Side-chain edits in a minibinder designed against a CDGSH domain protein

The target is a bacterial iron-binding zinc finger CDGSH type domain-containing protein.

Target sequence: MPRPSVLLRLELAFNRRRAMRKVYRGKDIEVSFDLDQCVHIGECLRGEPRAFQLTRRPWVLPDAGDADTVAEVILRCPSGALQFRRLDGGPDEEHDGTTVTPVLNGPLLVVGRIEVQREDRTVEVMPRATLCRCGYSNHKPFCDNEHLKIGFKAPGTPMKIRLSPVRPRLEQPITKTADPRGSDVGEHAV

Starting minibinder sequence: GSEEFEEFLKTLPPRQRRLARRLGEDLEKALGAVVKDSYSQDPNIVVLMLRLPSGEMLRATIEFQ

Predicted starting complex, target first:
């Protein structure tokens, strides 16, 4: 049975040609990168400089680094621009459900299962994304750091907000009682 | 309805009210969604029901510490 997950179907709003997600295959780990989703905070360059170097072509060489370290560094990228798949039997990125975390003065961090529909109606599934919260991103729905330029202020939270799909509708011919909400809805007793 | 949502929010303690209101607004803006319903499951759990632009419904469950 597939694990329960939330499908967030996001439509890319801008009409410029988007960069394709590029794949860099190593012996033990495969890395992919989507430039349009990168917020360029440099975590990968600092965390595994052998595998990630901007002055080199290709700039990603998965075999130049340790596969466990490459995976760890990628997981620190909040936007989902970098992703990986293990080829050595090590753990792939997996999440139990989908959660949202508002970042202090910043985007909404989503971790889990995100479907991104492109203009050609193809769908890419992402395990992480940062969503615009300030309203000023030029790459909506994704964060592009515009919140920093405008001095956006908003509270963050340490708690994760769980997202789940609404269960399949039960088509019952009798009186519906499928709503689990308490009696305070539609009841005039209180 | 935004009026019903505000009435629900008034039933929450102040910290929960601020967080739930803000998260609802954040999700609506980020996803192009509309909060269609809201309720408490217990003193520490608030649920928002959102309609996405696709017409699909999404449940956002907020568990306060």
């Amino acid at each position: 049975m597939p694990r329960p997950s939330v499908l967030l179907r996001l439509e890319l709003a801008f009409n410029r040609r988007r960069a394709m997600r590029k794949v860099y295959r190593g012996k033990d780990i495969e890395v992919s990168f989507d430039l349009d989703q990168c917020v360029h905070i440099g975590e990968c360059l600092r965390g595994e400089p052998r595998a990630f170097q901007l002055t080199r072509r290709p700039w990603v060489l998965p075999d130049a680094g340790d596969a466990d370290t490459v995976a760890e560094v990628i997981l620190r990228c909040p936007s989902g621009a970098l992703q990986f798949r293990r080829l050595d039997g090590g753990p792939d990125e997996e999440h139990d459900g989908t959660t949202v975390t508002p970042v202090l003065n910043g985007p909404l961090l989503v971790v889990g299962r995100i479907e991104v529909q492109r203009e050609d109606r193809t769908v890419e599934v992402m395990p992480r994304a940062t969503l615009c919260r300030c309203g000023y991103s030029n790459h909506k729905p994704f964060c592009d750091n515009e919140h920093l330029k405008i001095g956006f202020k908003a509270p963050g939270t340490p708690m994760k907000i769980r997202l789940s799909p609404v269960r399949p509708r039960l088509e019952q011919p009798i009186t519906k009682t499928a709503d689990p909400r308490g009696s305070d809805v539609g009841e005039h007793a209180v | 309805g935004s009026e019903e949502f505000e009435e629900f929010l008034k039933t929450l303690p102040p910290r929960q009210r601020r967080l739930a209101r803000r998260l609802g607004e954040d999700l609506e803006k980020a996803l192009g969604a509309v909060v269609k319903d809201s309720y408490s499951q217990d003193p520490n759990i608030v649920v928002l029901m959102l309609r996405l632009p696709s017409g699909e419904m999404l449940r956002a469950t907020i568990e306060f510490q």

All structures and effects on binding described here are computed estimates, and none has been measured.

Round 1 combines Arg22→Leu and Lys29→Trp in the binder's second helix, and predicted binding is far weaker. In the starting design, Arg22 lies near the like charge of target Arg133, while Lys29 grazes target Arg133, Cys134 and Gly135. The variant cannot be placed reliably on the target. A bulky indole may fit poorly against this loop, outweighing any relief of charge repulsion, but the two edits cannot be judged separately. The starting design is retained.

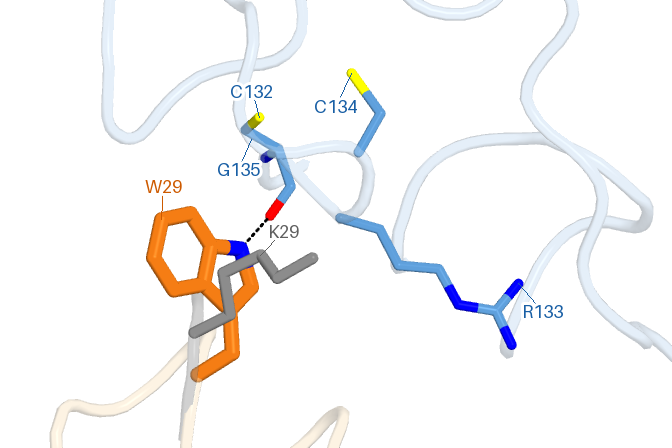
Lys29→Trp beside target Cys132, Arg133, Cys134 and Gly135, with the old side chain in gray, the new one in orange and target residues in blue. These views use one predicted model apiece and draw its polar contacts as dashes; the description keeps to bonds found in a majority of the models.

Round 2 makes Leu23→Ile in the same helix, and the variant ranks higher. Both side chains rest against Ile161 on a target strand, but the binder shifts and its Lys29 gains a hydrogen bond to the backbone of target Cys134. Isoleucine keeps the hydrophobic contact while branching closer to the main chain, which may seat the helix more favorably. This variant becomes the best design so far.

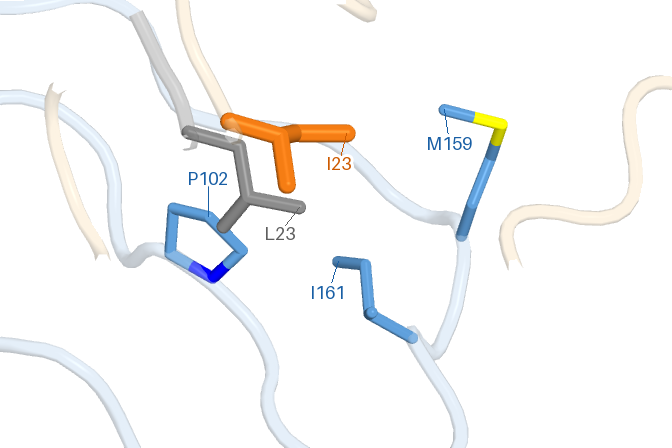
Leu23→Ile with target Pro102, Met159 and Ile161.

Round 3 pairs Leu27→Val in the second helix with Leu58→Tyr in the third strand, and computed binding goes down sharply. The two leucines contact target Val100 and Leu163, respectively, whereas the variant has no dependable bound arrangement. Valine may fall short of its nonpolar partner, and tyrosine may be too large or polar for its site. Either could be responsible, and neither is kept.

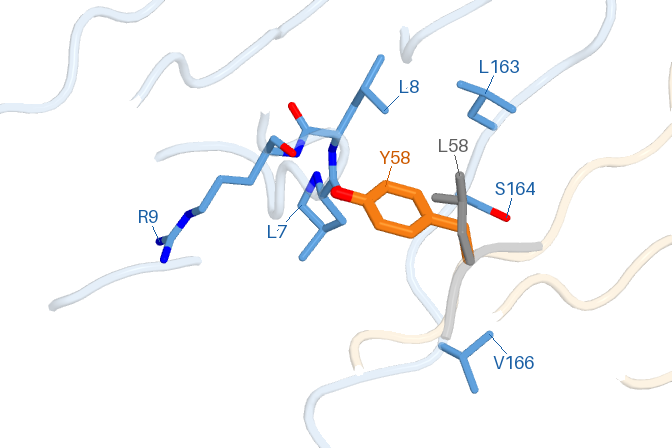
Leu58→Tyr, with the variant laid onto the earlier design's pose, among target Leu7, Leu8, Arg9, Leu163, Ser164 and Val166.

In round 4, Asp42→Ser in the binder's first strand leaves predicted binding about the same. The binder moves, but neither residue makes a lasting contact with the target, which may be why losing the charge matters little. The edit is not carried forward.

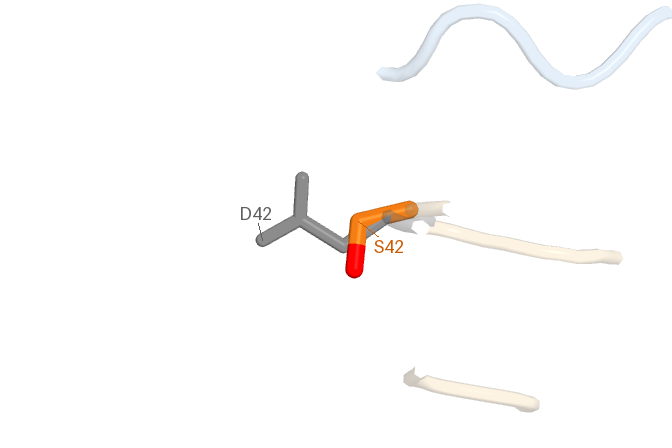
Asp42→Ser, with the old binder laid onto the new pose and no target residue close enough to draw.

Round 5 introduces Leu52→Val in the second strand, and the variant underperforms in silico. Neither side chain consistently touches the target, so the effect is probably indirect, perhaps through packing within the binder. As the binder shifts, its Glu56 gains a salt bridge with target Arg9, while its Lys29 loses the hydrogen bond to target Cys134. A new salt bridge thus does not ensure a better design, and Leu52 stays.

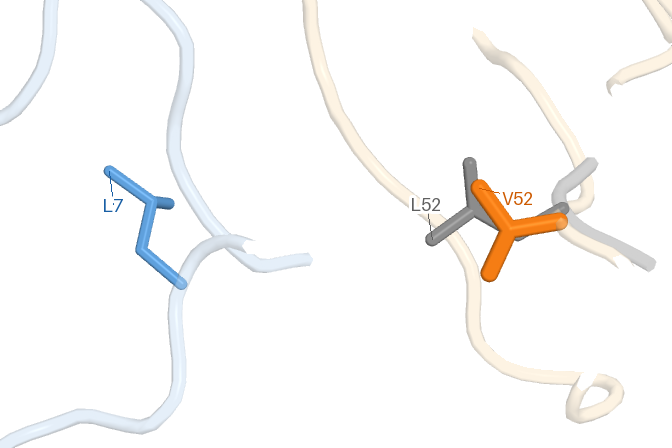
Leu52→Val with target Leu7.

With Met57→Tyr in the third strand, the round 6 variant is expected to be a weaker binder. Tyrosine preserves both the backbone hydrogen bond and the side-chain contact with target Val166, and it also reaches target Pro173. However, the binder is repositioned, and its Lys29 again loses the bond to target Cys134. Accommodating the ring may cost more than the added contact provides, and Met57 is retained.

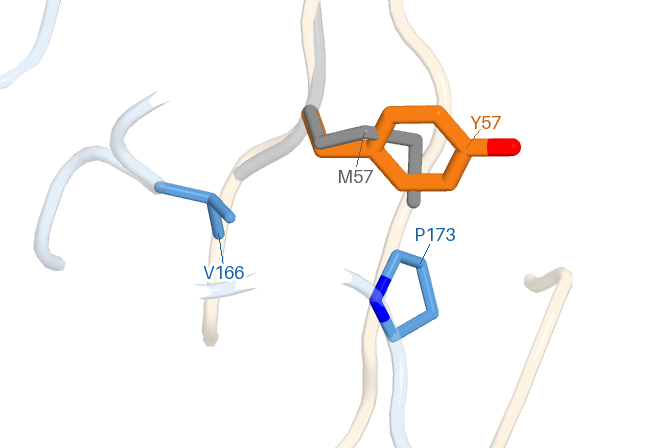
Met57→Tyr, with the old binder laid onto the new pose, beside target Val166 and Pro173.

Round 7 applies Arg59→Thr and Thr61→Trp to the third strand, and the design ranks far lower. The original residues form backbone hydrogen bonds with target Ser164 and Arg162, pairing one strand with another, and Arg59 also lies against target Val166. The variant docks differently: Thr59 bonds to the backbone of target Glu11, and Trp61 bonds to that of target Arg9 while leaning on both residues. The new pairing appears to be a poor substitute, although neither edit can be singled out. Both are dropped.

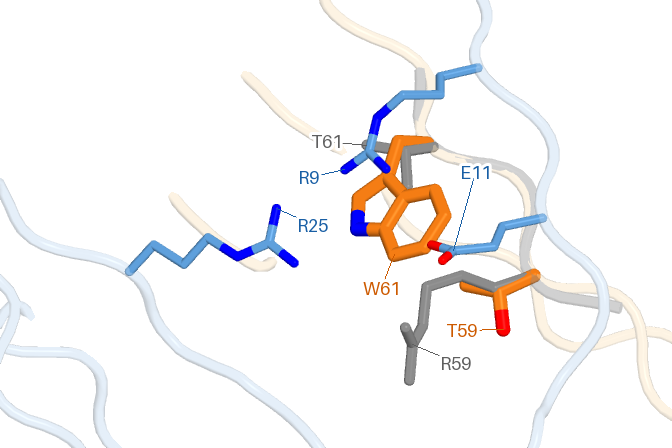
Arg59→Thr and Thr61→Trp, with the old binder laid onto the new pose, near target Arg9, Glu11 and Arg25.

Round 8 tests Ala30→Val in the second helix, and predicted binding is much weaker. In the best design so far, the alanine methyl group sits against target Leu108, but with valine no trustworthy complex emerges. The helix probably approaches too closely here to admit a branched side chain, and valine is also less favorable in helices. Ala30 remains.

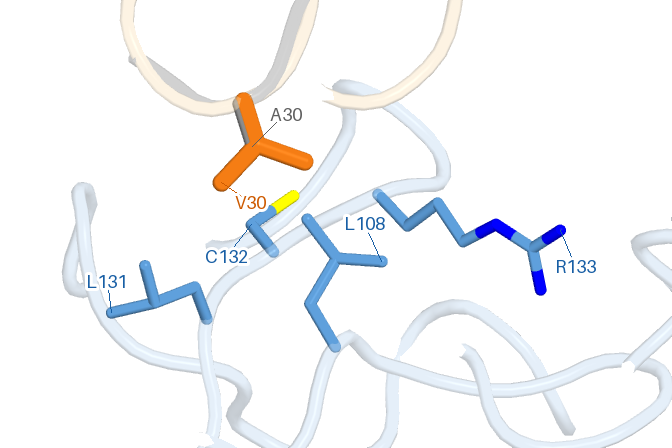
Ala30→Val, with the variant laid onto the earlier design's pose, facing target Leu108, Leu131, Cys132 and Arg133.

In round 9, Thr61→Ile in the third strand sends computed binding steeply down. Threonine pairs through its backbone with target Arg162, while the variant's position on the target is uncertain. Isoleucine could in principle make the same bond, so the contacts do not explain the loss. A preference for a small polar residue would fit both this result and the tryptophan variant. Thr61 is kept.

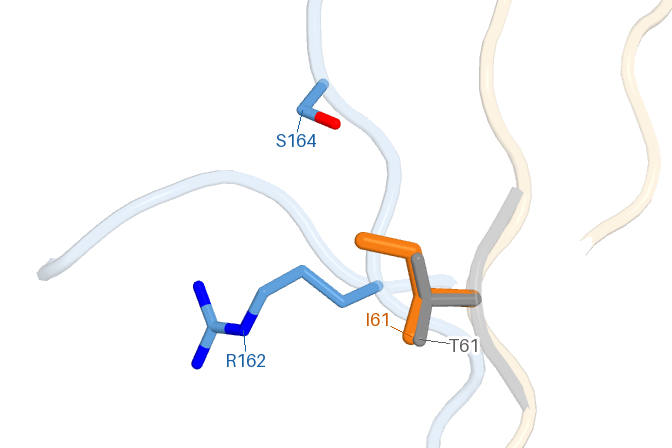
Thr61→Ile, with the variant laid onto the earlier design's pose, next to target Arg162 and Ser164.

Round 10 makes Asp26→Ile in the second helix, and the variant underperforms in silico by a wide margin. Aspartate nestles against target Leu108 and Arg133 and forms a salt bridge with the arginine. Isoleucine yields no reliable docking. It could offer nonpolar surface to the leucine but cannot pair with a positive charge, which suggests that the salt bridge is an important anchor. The edit is discarded.

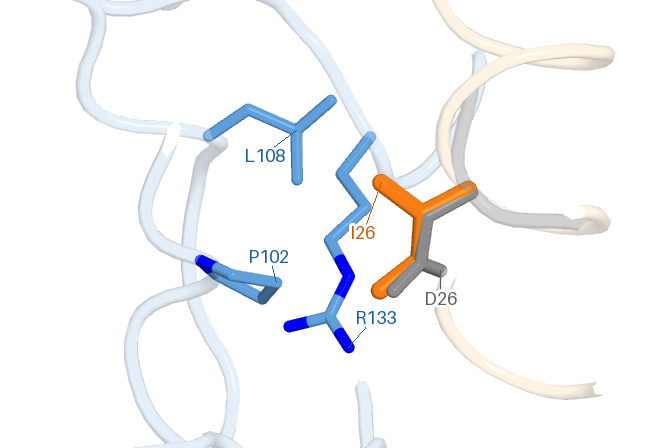
Asp26→Ile, with the variant laid onto the earlier design's pose, near target Pro102, Leu108 and Arg133.

Round 11 places Gly55→Trp in the third strand, and the result ranks far lower. The glycine has no persistent target contact, yet replacing it leaves the complex poorly defined, so lost contacts cannot account for the outcome. Glycine may permit a backbone shape or tight spacing that the binder's own fold needs, and it stays.

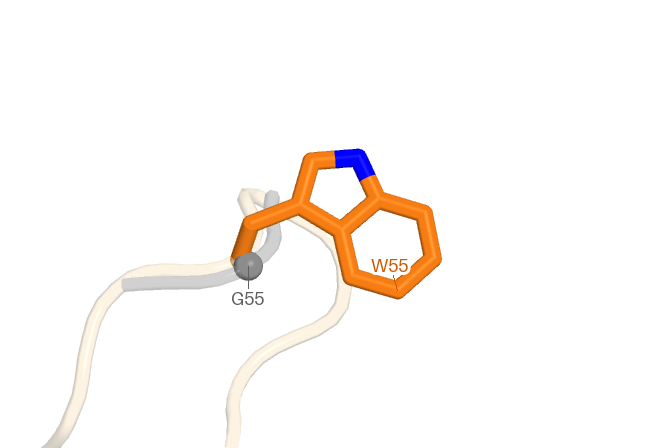
Gly55→Trp, with the variant laid onto the earlier design's pose and no target residue close enough to draw.

Round 12 combines Leu19→Ile and Lys29→Arg in the second helix, and predicted binding is stronger. Ile19 keeps the leucine's contact with target Met159. Lys29 lies along target Arg133 and bonds to the backbone of target Cys134, whereas Arg29, in a shifted complex, bonds to the backbone of Arg133. The guanidinium group is well suited to donating hydrogen bonds to a loop's exposed carbonyls, but the gain could come from either edit or both. The pair joins Ile23 in the best design so far.

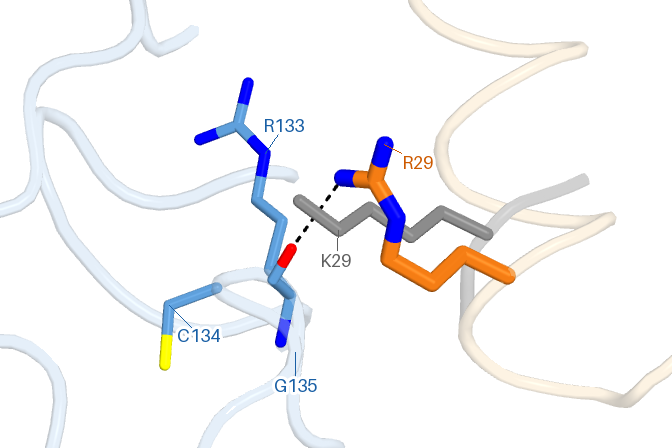
Lys29→Arg with target Arg133, Cys134 and Gly135.

Round 13 brings together Asp26→Trp in the second helix and Leu58→Ile in the third strand, and computed binding falls a long way. Asp26 provides the salt bridge to target Arg133 and Leu58 contacts target Leu163, but the variant's contacts cannot be assigned with confidence. Loss of the acid would agree with round 10, although altered branching at position 58 may also contribute. Neither edit is adopted.

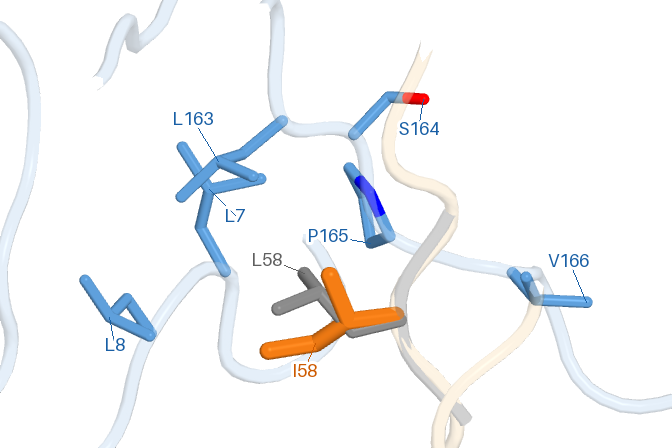
Leu58→Ile, with the variant laid onto the earlier design's pose, among target Leu7, Leu8 and Leu163 through Val166.

In round 14, Glu25→Lys in the second helix leaves the ranking essentially unchanged. Although next to binder Asp26, this position engages the target steadily with neither side chain, which probably explains why it tolerates a charge reversal. Glu25 is retained.

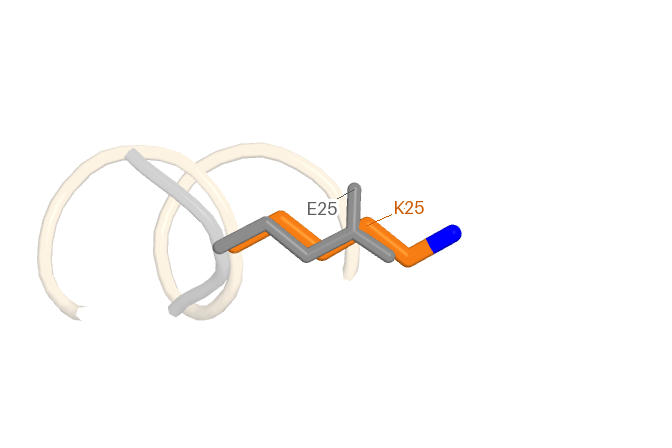
Glu25→Lys, with no target residue close enough to draw.

Round 15 repeats Asp42→Ser in the first strand, now alongside Ile19 and Arg29, and computed binding stays about level. As in round 4, the binder shifts while position 42 remains without a stable partner on the target. The edit is again set aside.

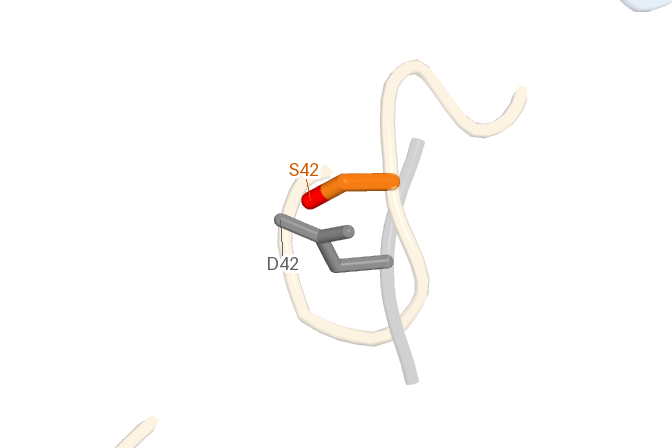
Asp42→Ser, with no target residue near enough to be shown.

Round 16 pairs Phe8→Leu in the binder's first helix with Glu63→Pro in its third strand, and the variant performs about equally in silico. Binder position 8 has no regular target contact before or after. Glu63 only brushes target Met159, while Pro63 settles against target Lys160 as the binder moves. The pair brings no evident net benefit and is not carried forward.

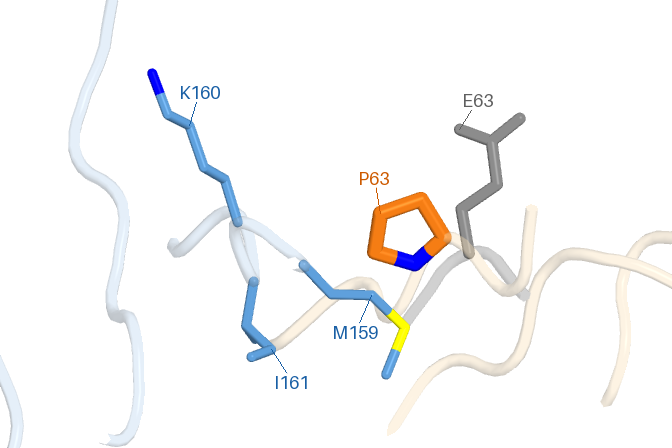
Glu63→Pro with target Met159, Lys160 and Ile161.

The best design overall is that of round 12, carrying Leu19→Ile, Leu23→Ile and Lys29→Arg. It ranks far higher than the starting design, and its interface is predicted with confidence.

Final minibinder sequence: GSEEFEEFLKTLPPRQRRIARRIGEDLERALGAVVKDSYSQDPNIVVLMLRLPSGEMLRATIEFQ

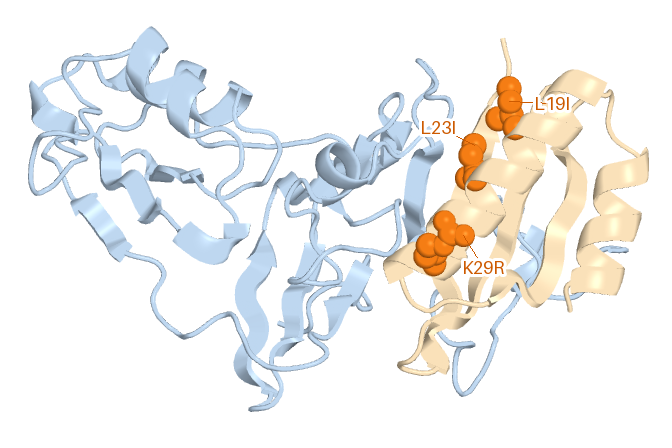
The whole final complex, with the target in pale blue, the binder in pale orange and the side chains that differ from the start as orange spheres.

For this target, the predictions favor a binder that presents a largely hydrophobic helix face beside a pairing strand. On the helix, they favor isoleucine at position 23 against target Ile161, an acid at 26 for target Arg133, and a small residue at 30 near target Leu108 and Leu131. Ile19 against target Met159 and Arg29 at the backbone of target Arg133 are favored as a pair. Binder Leu27 and Leu31 extend the nonpolar face to target Val100 and Leu8, though neither is tested alone.

On the strand, the predictions favor keeping the backbone bonds from binder Met57, Arg59 and Thr61 to target Val166, Ser164 and Arg162. Around these, hydrophobic binder residues Met49, Leu58, Ile62 and Phe64 cover target Val166, Leu163, Ile161 and Met159, respectively. The predictions disfavor hydrophobic replacements at binder positions 26 and 61, added bulk at 30, 55 and 57, and a shorter side chain at 52. The charge changes at 25 and 42, which lack lasting target contacts, make little difference to computed binding.